User: What surface of the bacterial thiamine biosynthesis protein ThiS does this antibody Fv cover?

Target: MRLTVNGETREAPDQATLADLLASLGIDGRRVAVERNREIAPKSLWSQIVLAEGDQLEIVQFVGGG

Starting antibody: VH: EVQLVQSGAEVKKPGESLKISCKGSGYTFTDYWIGWVRQMPGKGLEWMGIILPDDSDTRYSPSFQGQVTISADKSITTAYLQWSSLKASDTAMYYCARMDYDRWYKGFDLWGQGTLVTVSS VL: DIVMTQTPLSSPVTLGQPASISCRSSQSVQTRQGLRLLSWLQQRPGQPPRLLIYEGSKRASGVPDRFSGSGAGTDFTLKISRVEAEDVGVYYCMQIRQGPATFGGGTKVEIK

The predicted pose of the binder on its target:
Amino acid sequence: MRLTVNGETREAPDQATLADLLASLGIDGRRVAVERNREIAPKSLWSQIVLAEGDQLEIVQFVGGG
Amino acid sequence: EVQLVQSGAEVKKPGESLKISCKGSGYTFTDYWIGWVRQMPGKGLEWMGIILPDDSDTRYSPSFQGQVTISADKSITTAYLQWSSLKASDTAMYYCARMDYDRWYKGFDLWGQGTLVTVSS
Amino acid sequence: DIVMTQTPLSSPVTLGQPASISCRSSQSVQTRQGLRLLSWLQQRPGQPPRLLIYEGSKRASGVPDRFSGSGAGTDFTLKISRVEAEDVGVYYCMQIRQGPATFGGGTKVEIK
Repeated sequence: MRLTVNGETREAPDQATLADLLASLGIDGRRVAVERNREIAPKSLWSQIVLAEGDQLEIVQFVGGG
Repeated sequence: EVQLVQSGAEVKKPGESLKISCKGSGYTFTDYWIGWVRQMPGKGLEWMGIILPDDSDTRYSPSFQGQVTISADKSITTAYLQWSSLKASDTAMYYCARMDYDRWYKGFDLWGQGTLVTVSS
Repeated sequence: DIVMTQTPLSSPVTLGQPASISCRSSQSVQTRQGLRLLSWLQQRPGQPPRLLIYEGSKRASGVPDRFSGSGAGTDFTLKISRVEAEDVGVYYCMQIRQGPATFGGGTKVEIK
């Protein structure tokens, strides 16, 4: 399936969770927050959120990021 | 009661070391970042750095990198700010504040009472 | 670093009258999807800062509804609809869009 991540199109396996996507990108989830389709995806739900075709993700490095 | 309680005021001389503390209580300490903020006399707020006590992940503002050490001991729900050699310019009020790991977009939702550090010869 | 510029530096206000505080950032503190990573803090005389507004416009728990935040992108406003004596203090905007977190220089609200 195709997703948008920080304004760029990316491919992800069907039935991938948000946690799976972050792992595939090599992103340490403890250093980021994620908006999915204009809503914050709480970190406690990342492994349960199944991504869909056309999902729009914004991965945001918060204050601890440099 | 959910609170951050800081150690008491300090009067020090240049060159001395200092470690001040911030104890969290009434909430799950490891679910929150602890940040340190400096307020020089009559001045605004300056972010110094932040730590996640769960794994001691520590990040510094470039302005404070190498100037202080931020640490935590999650077994006693306490974060620390530490100088190896104080300068007169370190005279300020120092606040700790917490930021929710899951809801970080709320910013610093709880602040300690502050620790006044006075450094003079 | 994102520079936060507040105006005015001092806002003397008659009790019961409105006050308006501006915060301007050197670059957007809003995500592509519209999350505004901008907070307002209140510091009463002799007290620590207190979270007042988060996400640009949401009031923190226990904050009276006379406080409102608005704005987007690089331009944000805190309004007090009717200033009360307890509202005296310094107000700071803070961004957490990009590390390091940065504060505005503060706006002193005082009764004239």

Expert: It covers strands bearing Ala33, Glu35, Glu58 and Val60, loop residues including Arg30, Arg31 and Ile40, helical Lys43, and the tail around Phe62. All structures here are modeled, so every effect on binding is a prediction, not a measurement. Antibody residues are marked HC or LC for heavy or light chain, unmarked residues are the target's, and numbering is sequential along each chain.

User: What happens with LC glutamine 33 to leucine and LC alanine 101 to leucine?

Expert: The design is a far better predicted binder and becomes the parent, the basis for further mutations. In CDR-L1, LC Leu33 gives up glutamine's hydrogen bonds to the target backbone but adds packing against Gln56 and Leu57. LC Leu101, in CDR-L3, has no lasting contact. Elsewhere, HC Asp55 gains a salt bridge to Arg31, and HC Arg59 a hydrogen bond to the Phe62 backbone. Neither mutation can be credited alone.

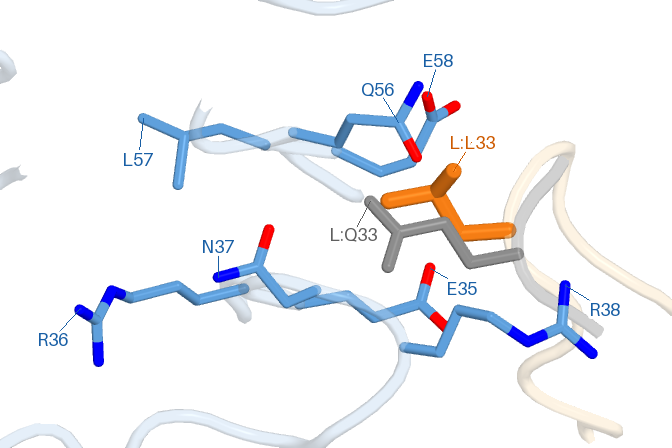
LC glutamine 33 to leucine near Glu35, Arg38 and Glu58, with the old side chain gray, the new orange and target residues blue. Here and below, any dashes link polar atoms that lie close in one sampled model; a bond that most other predictions lack is treated as absent in the text.

User: What about HC tryptophan 33 to glutamine with HC arginine 59 to leucine?

Expert: That is a far poorer predicted binder, with no reliable placement on the target. In the parent, HC Trp33 in CDR-H1 rests against Phe62, while HC Arg59 in CDR-H2 bonds to its backbone. Replacing both plausibly loosens the hold on the tail.

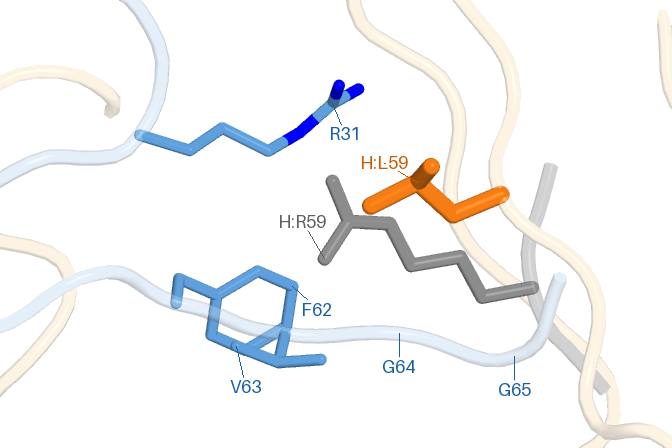
HC arginine 59 to leucine, with Arg31, Phe62 and Val63.

User: And HC aspartate 55 to tyrosine with LC leucine 33 to tryptophan?

Expert: This pair makes a much poorer predicted binder, whose pose is uncertain. Tyrosine cannot supply the salt bridges that HC Asp55 makes from CDR-H2 to Arg30 and Arg31, and tryptophan may be too bulky for the space LC Leu33 fills.

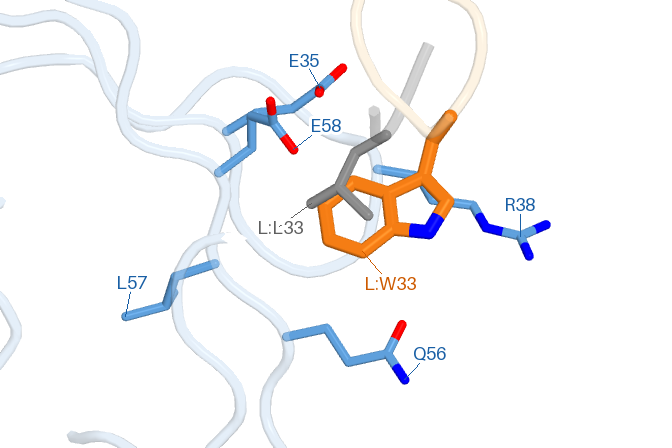
LC leucine 33 to tryptophan, with Glu35, Arg38 and Gln56.

User: How does HC arginine 59 to serine fare with LC leucine 37 to glycine?

Expert: It is a far poorer predicted binder. HC Ser59 bonds to the backbone of Gly64 instead of Phe62, and LC Gly37 in CDR-L1 loses a faint contact with Val60. HC Trp33 and HC Ile50 both leave Phe62, which may outweigh any relief from removing a positive charge near Arg31.

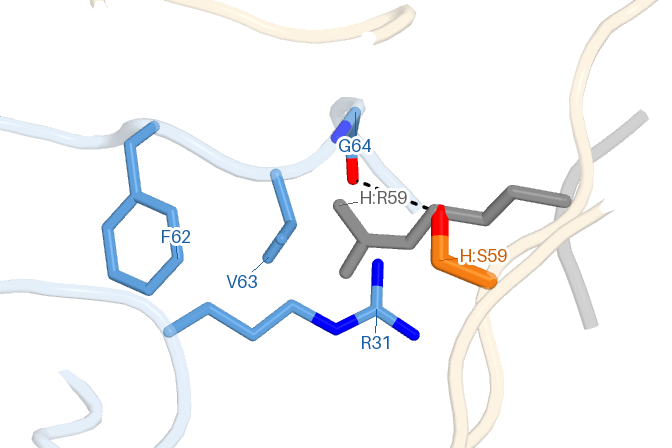
HC arginine 59 to serine, with Arg31, Phe62 and Gly64.

User: What of HC aspartate 57 to valine and HC tyrosine 105 to tryptophan?

Expert: The result is a much poorer predicted binder, without a trustworthy pose. Valine removes the CDR-H2 charge that pairs with Arg31, while tryptophan enlarges a CDR-H3 side chain lying on Ala33 and Ile40. Either could be responsible.

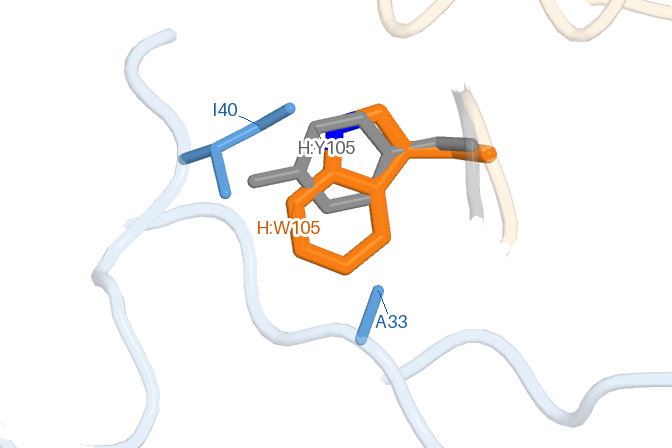
HC tyrosine 105 to tryptophan, beside Ala33 and Ile40.

User: And HC tryptophan 104 to phenylalanine with LC leucine 35 to lysine?

Expert: Again the design is a far poorer predicted binder and cannot be placed reliably. In the parent, HC Trp104 in CDR-H3 spans Val32, Ala33, Val60, Gln61 and Phe62, and LC Leu35 in CDR-L1 lies against Glu35 and Ile40. A smaller ring may cover the hydrophobic patch less fully, and a charge may sit badly beside Ile40.

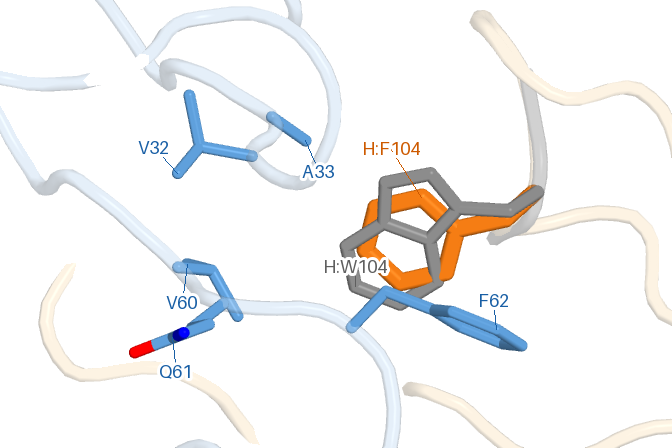
HC tryptophan 104 to phenylalanine, laid onto the parent's pose, with Ala33, Val60 and Phe62.

User: What does HC tyrosine 105 to tryptophan do alongside LC arginine 32 to leucine?

Expert: It gives a poorer predicted binder. HC Trp105 keeps the contacts with Ala33 and Ile40. In CDR-L1, LC Leu32 still touches Glu58 but loses arginine's salt bridge to it and the hydrogen bond to the Asn6 backbone. Those losses are a plausible cause, though the tryptophan may contribute.

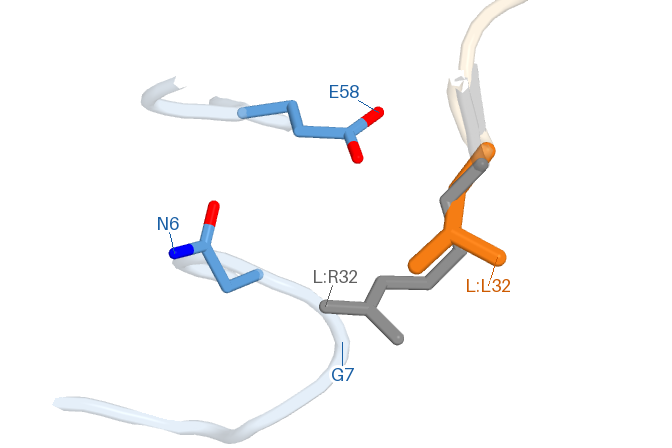
LC arginine 32 to leucine, with Asn6, Gly7 and Glu58.

User: How about HC arginine 59 to tyrosine and LC leucine 37 to phenylalanine?

Expert: This is a poorer predicted binder than the parent. HC Tyr59 replaces the like-charge encounter with Arg31 by a hydrogen bond, and LC Phe37 settles against Val60. However, the bond to the Phe62 backbone disappears, as does the salt bridge from HC Asp55 to Arg31, so the local gains may cost more than they return.

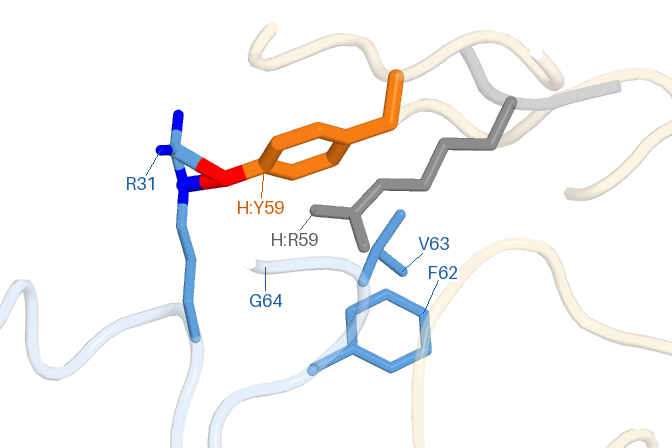
HC arginine 59 to tyrosine, with Arg31, Phe62 and Val63.

User: What if HC tyrosine 101 to phenylalanine accompanies LC leucine 33 to glutamine?

Expert: Predicted binding is about unchanged, and the parent stays. In CDR-H3, HC Phe101 remains against Arg30 but loses tyrosine's hydrogen bonds to Arg30 and Lys43. LC Gln33 trades some packing for bonds to the target backbone. Either both mutations matter little, or their effects cancel.

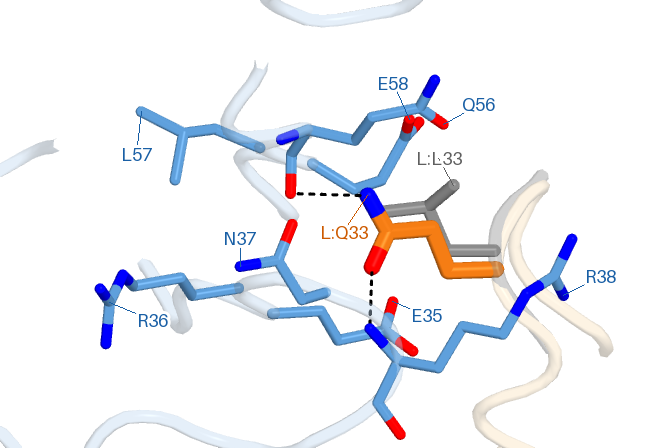
LC leucine 33 to glutamine, with Glu35, Arg38 and Gln56.

User: And HC tyrosine 101 to glutamate with LC glutamine 98 to lysine?

Expert: Together they make a better predicted binder, which becomes the parent. HC Glu101 exchanges tyrosine's contacts for a salt bridge to Arg31, adding an acid at the target's basic patch, while HC Ile50 leaves Phe62. LC position 98, in CDR-L3, has no stable contact before or after. The salt bridge is the visible explanation, but its effect is not isolated.

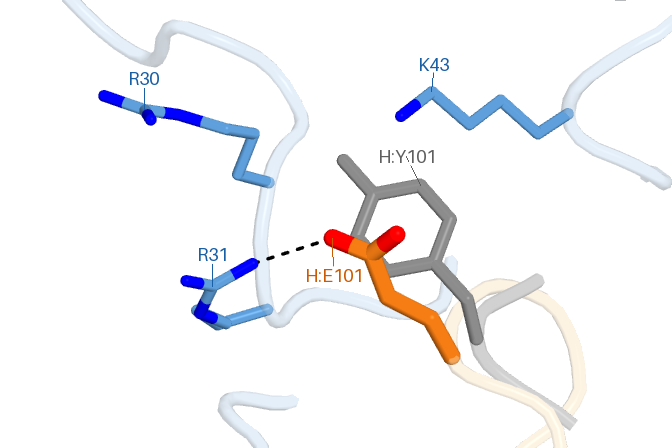
HC tyrosine 101 to glutamate, with Arg30, Arg31 and Lys43.

User: What comes of HC leucine 52 to valine and LC leucine 33 to histidine?

Expert: A far poorer predicted binder results, with no dependable pose. HC Leu52 in CDR-H2 only grazes Arg31 in the parent, whereas LC Leu33 nestles among Glu35, Arg38 and Gln56 to Glu58. A rigid, polar ring may fit there badly, or the branched valine may disturb its own loop.

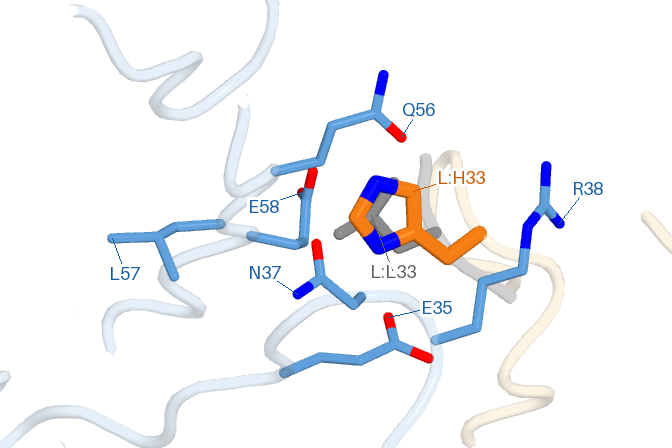
LC leucine 33 to histidine, with Glu35, Arg38 and Glu58.

User: What about HC tryptophan 104 to serine with LC arginine 32 to proline?

Expert: That design is a much poorer predicted binder. HC Ser104 abandons the hydrophobic patch and merely brushes Ile40, while LC Pro32 touches Glu58 without a salt bridge. The bridges from HC Glu101 to Arg31 and HC Asp102 to Lys43 also vanish, suggesting damage to both packing and charge pairing.

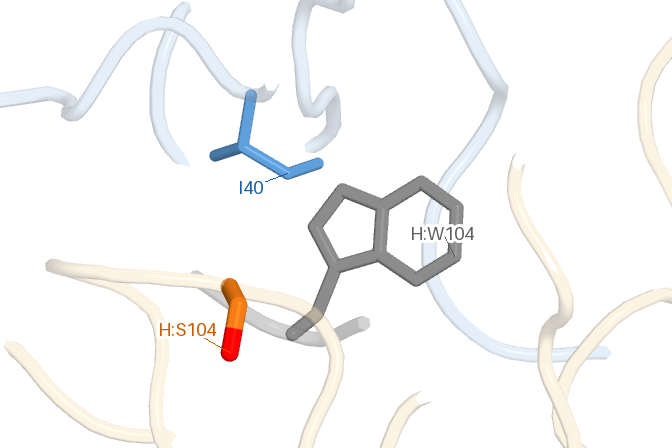
HC tryptophan 104 to serine near Ile40, with the parent laid onto the new pose.

User: And HC leucine 52 to lysine with HC aspartate 102 to glutamate?

Expert: It is a comparable predicted binder, so the parent is kept. HC Lys52 brings a positive charge near Arg31, and HC Glu102 in CDR-H3 touches Lys43 without aspartate's salt bridge. Both look unfavorable, so the contacts do not explain the tolerance.

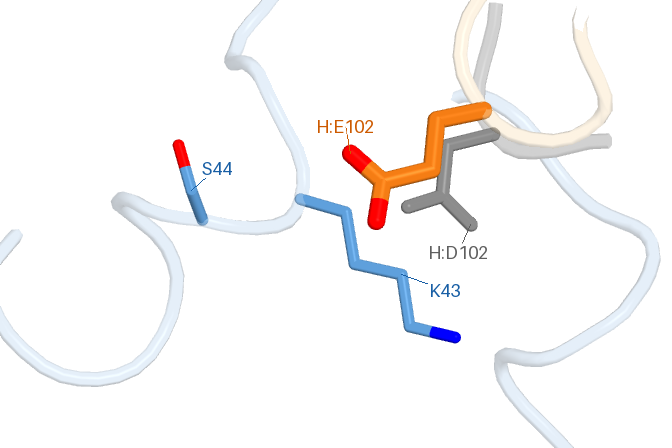
HC aspartate 102 to glutamate, beside Lys43 and Ser44.

User: How do HC tryptophan 104 to proline and LC leucine 101 to tyrosine fare?

Expert: They yield a far poorer predicted binder. HC Pro104 retains only Ala33 and Phe62 of tryptophan's partners. LC Tyr101 reaches Phe62 and bonds to its backbone, but the antibody shifts, and HC Asp55 and HC Glu101 lose their salt bridges to Arg31. The large ring may help position the surrounding loops.

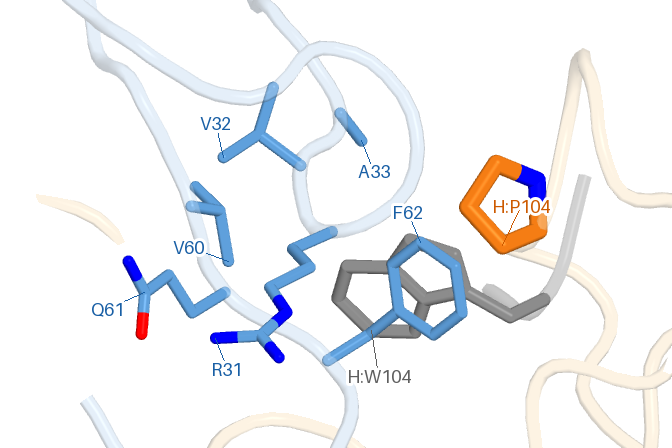
HC tryptophan 104 to proline, with Ala33, Val60 and Phe62.

User: What happens with HC tyrosine 105 to serine and LC leucine 33 to tryptophan?

Expert: The design is a much poorer predicted binder, and its placement is unresolved. Serine is probably too small to cover Ala33 and Ile40 as HC Tyr105 does, and LC Trp33 may crowd its site. Their separate effects are unknown.

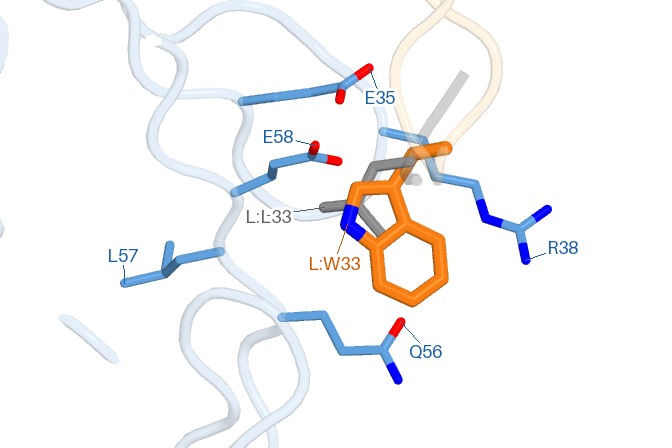
LC leucine 33 to tryptophan, with Arg38, Leu57 and Glu58.

User: And LC glycine 34 to lysine with LC proline 100 to tyrosine?

Expert: This too is a far poorer predicted binder. LC Lys34 in CDR-L1 only skims Glu35, as glycine does, and LC Tyr100 in CDR-L3 meets Gly65 where proline grazes Gly66. LC Leu33 loses its backbone bond to Arg38, and HC Glu101 its bridge to Arg31. Glycine and proline often set loop shape, so replacing them may distort these loops.

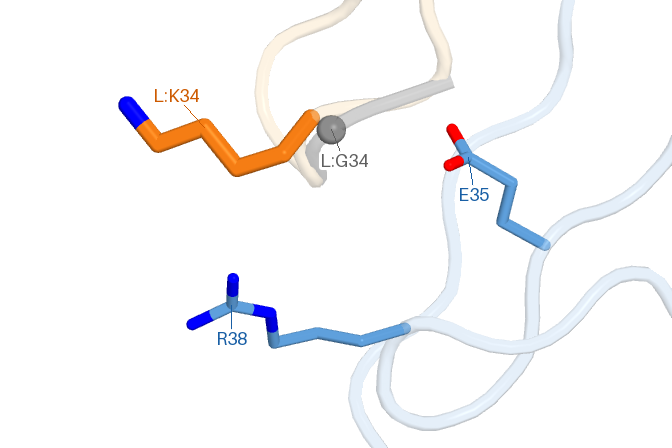
LC glycine 34 to lysine, beside Glu35 and Arg38.

User: What of HC glutamate 101 to tyrosine with LC leucine 37 to phenylalanine?

Expert: Compared with the parent, it is a far poorer predicted binder. HC Tyr101 returns to Arg30, giving up the salt bridge to Arg31. LC Phe37 again meets Val60 while LC Thr31 loses contact with it. This fits a preference for the acid, but both designs containing LC Phe37 fall behind, so it may share the blame.

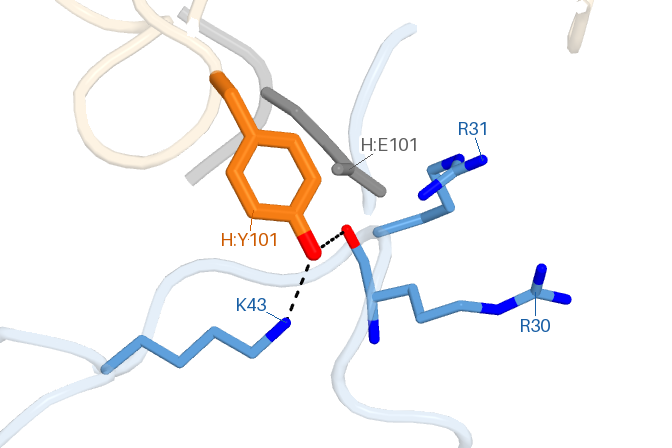
HC glutamate 101 to tyrosine, with Arg30, Arg31 and Lys43.

User: Which design is best overall?

Expert: It is the one combining LC glutamine 33 to leucine, LC alanine 101 to leucine, HC tyrosine 101 to glutamate and LC glutamine 98 to lysine. It is a far better predicted binder than the start, with moderate confidence in its modeled interface.

Its sequence is: VH: EVQLVQSGAEVKKPGESLKISCKGSGYTFTDYWIGWVRQMPGKGLEWMGIILPDDSDTRYSPSFQGQVTISADKSITTAYLQWSSLKASDTAMYYCARMDEDRWYKGFDLWGQGTLVTVSS VL: DIVMTQTPLSSPVTLGQPASISCRSSQSVQTRLGLRLLSWLQQRPGQPPRLLIYEGSKRASGVPDRFSGSGAGTDFTLKISRVEAEDVGVYYCMQIRKGPLTFGGGTKVEIK

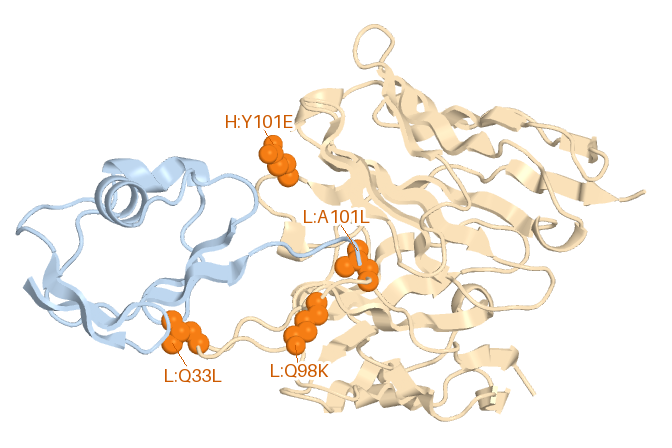
The whole complex, with the target pale blue, the antibody pale orange and side chains that differ from the start as orange spheres.

User: So what does this target want from a binder?

Expert: The predictions favor a hydrophobic center flanked by complementary charges, though paired mutations make each position's role an inference. In the center, they favor large aromatics: HC Trp104 across Ala33, Val60 and Phe62, HC Trp33 on Phe62, and HC Tyr105 on Ile40, supported by nonpolar HC Met99 and LC Leu35.

On the basic side, they favor acids at HC 55, 57 and 101 facing Arg30 and Arg31, with HC Arg59 holding the Phe62 backbone despite its charge. The bridge to Lys43 appears more dispensable. On the acidic side, they favor LC Arg32 pairing with Glu58, LC Thr31 bonding to Glu35, and a medium, nonaromatic side chain at LC 33, either leucine or possibly glutamine.

They disfavor designs that shrink HC Trp104, put a ring at LC 33 or 37, strip the charges facing Arg31 or Glu58, or replace LC Gly34 and LC Pro100 together.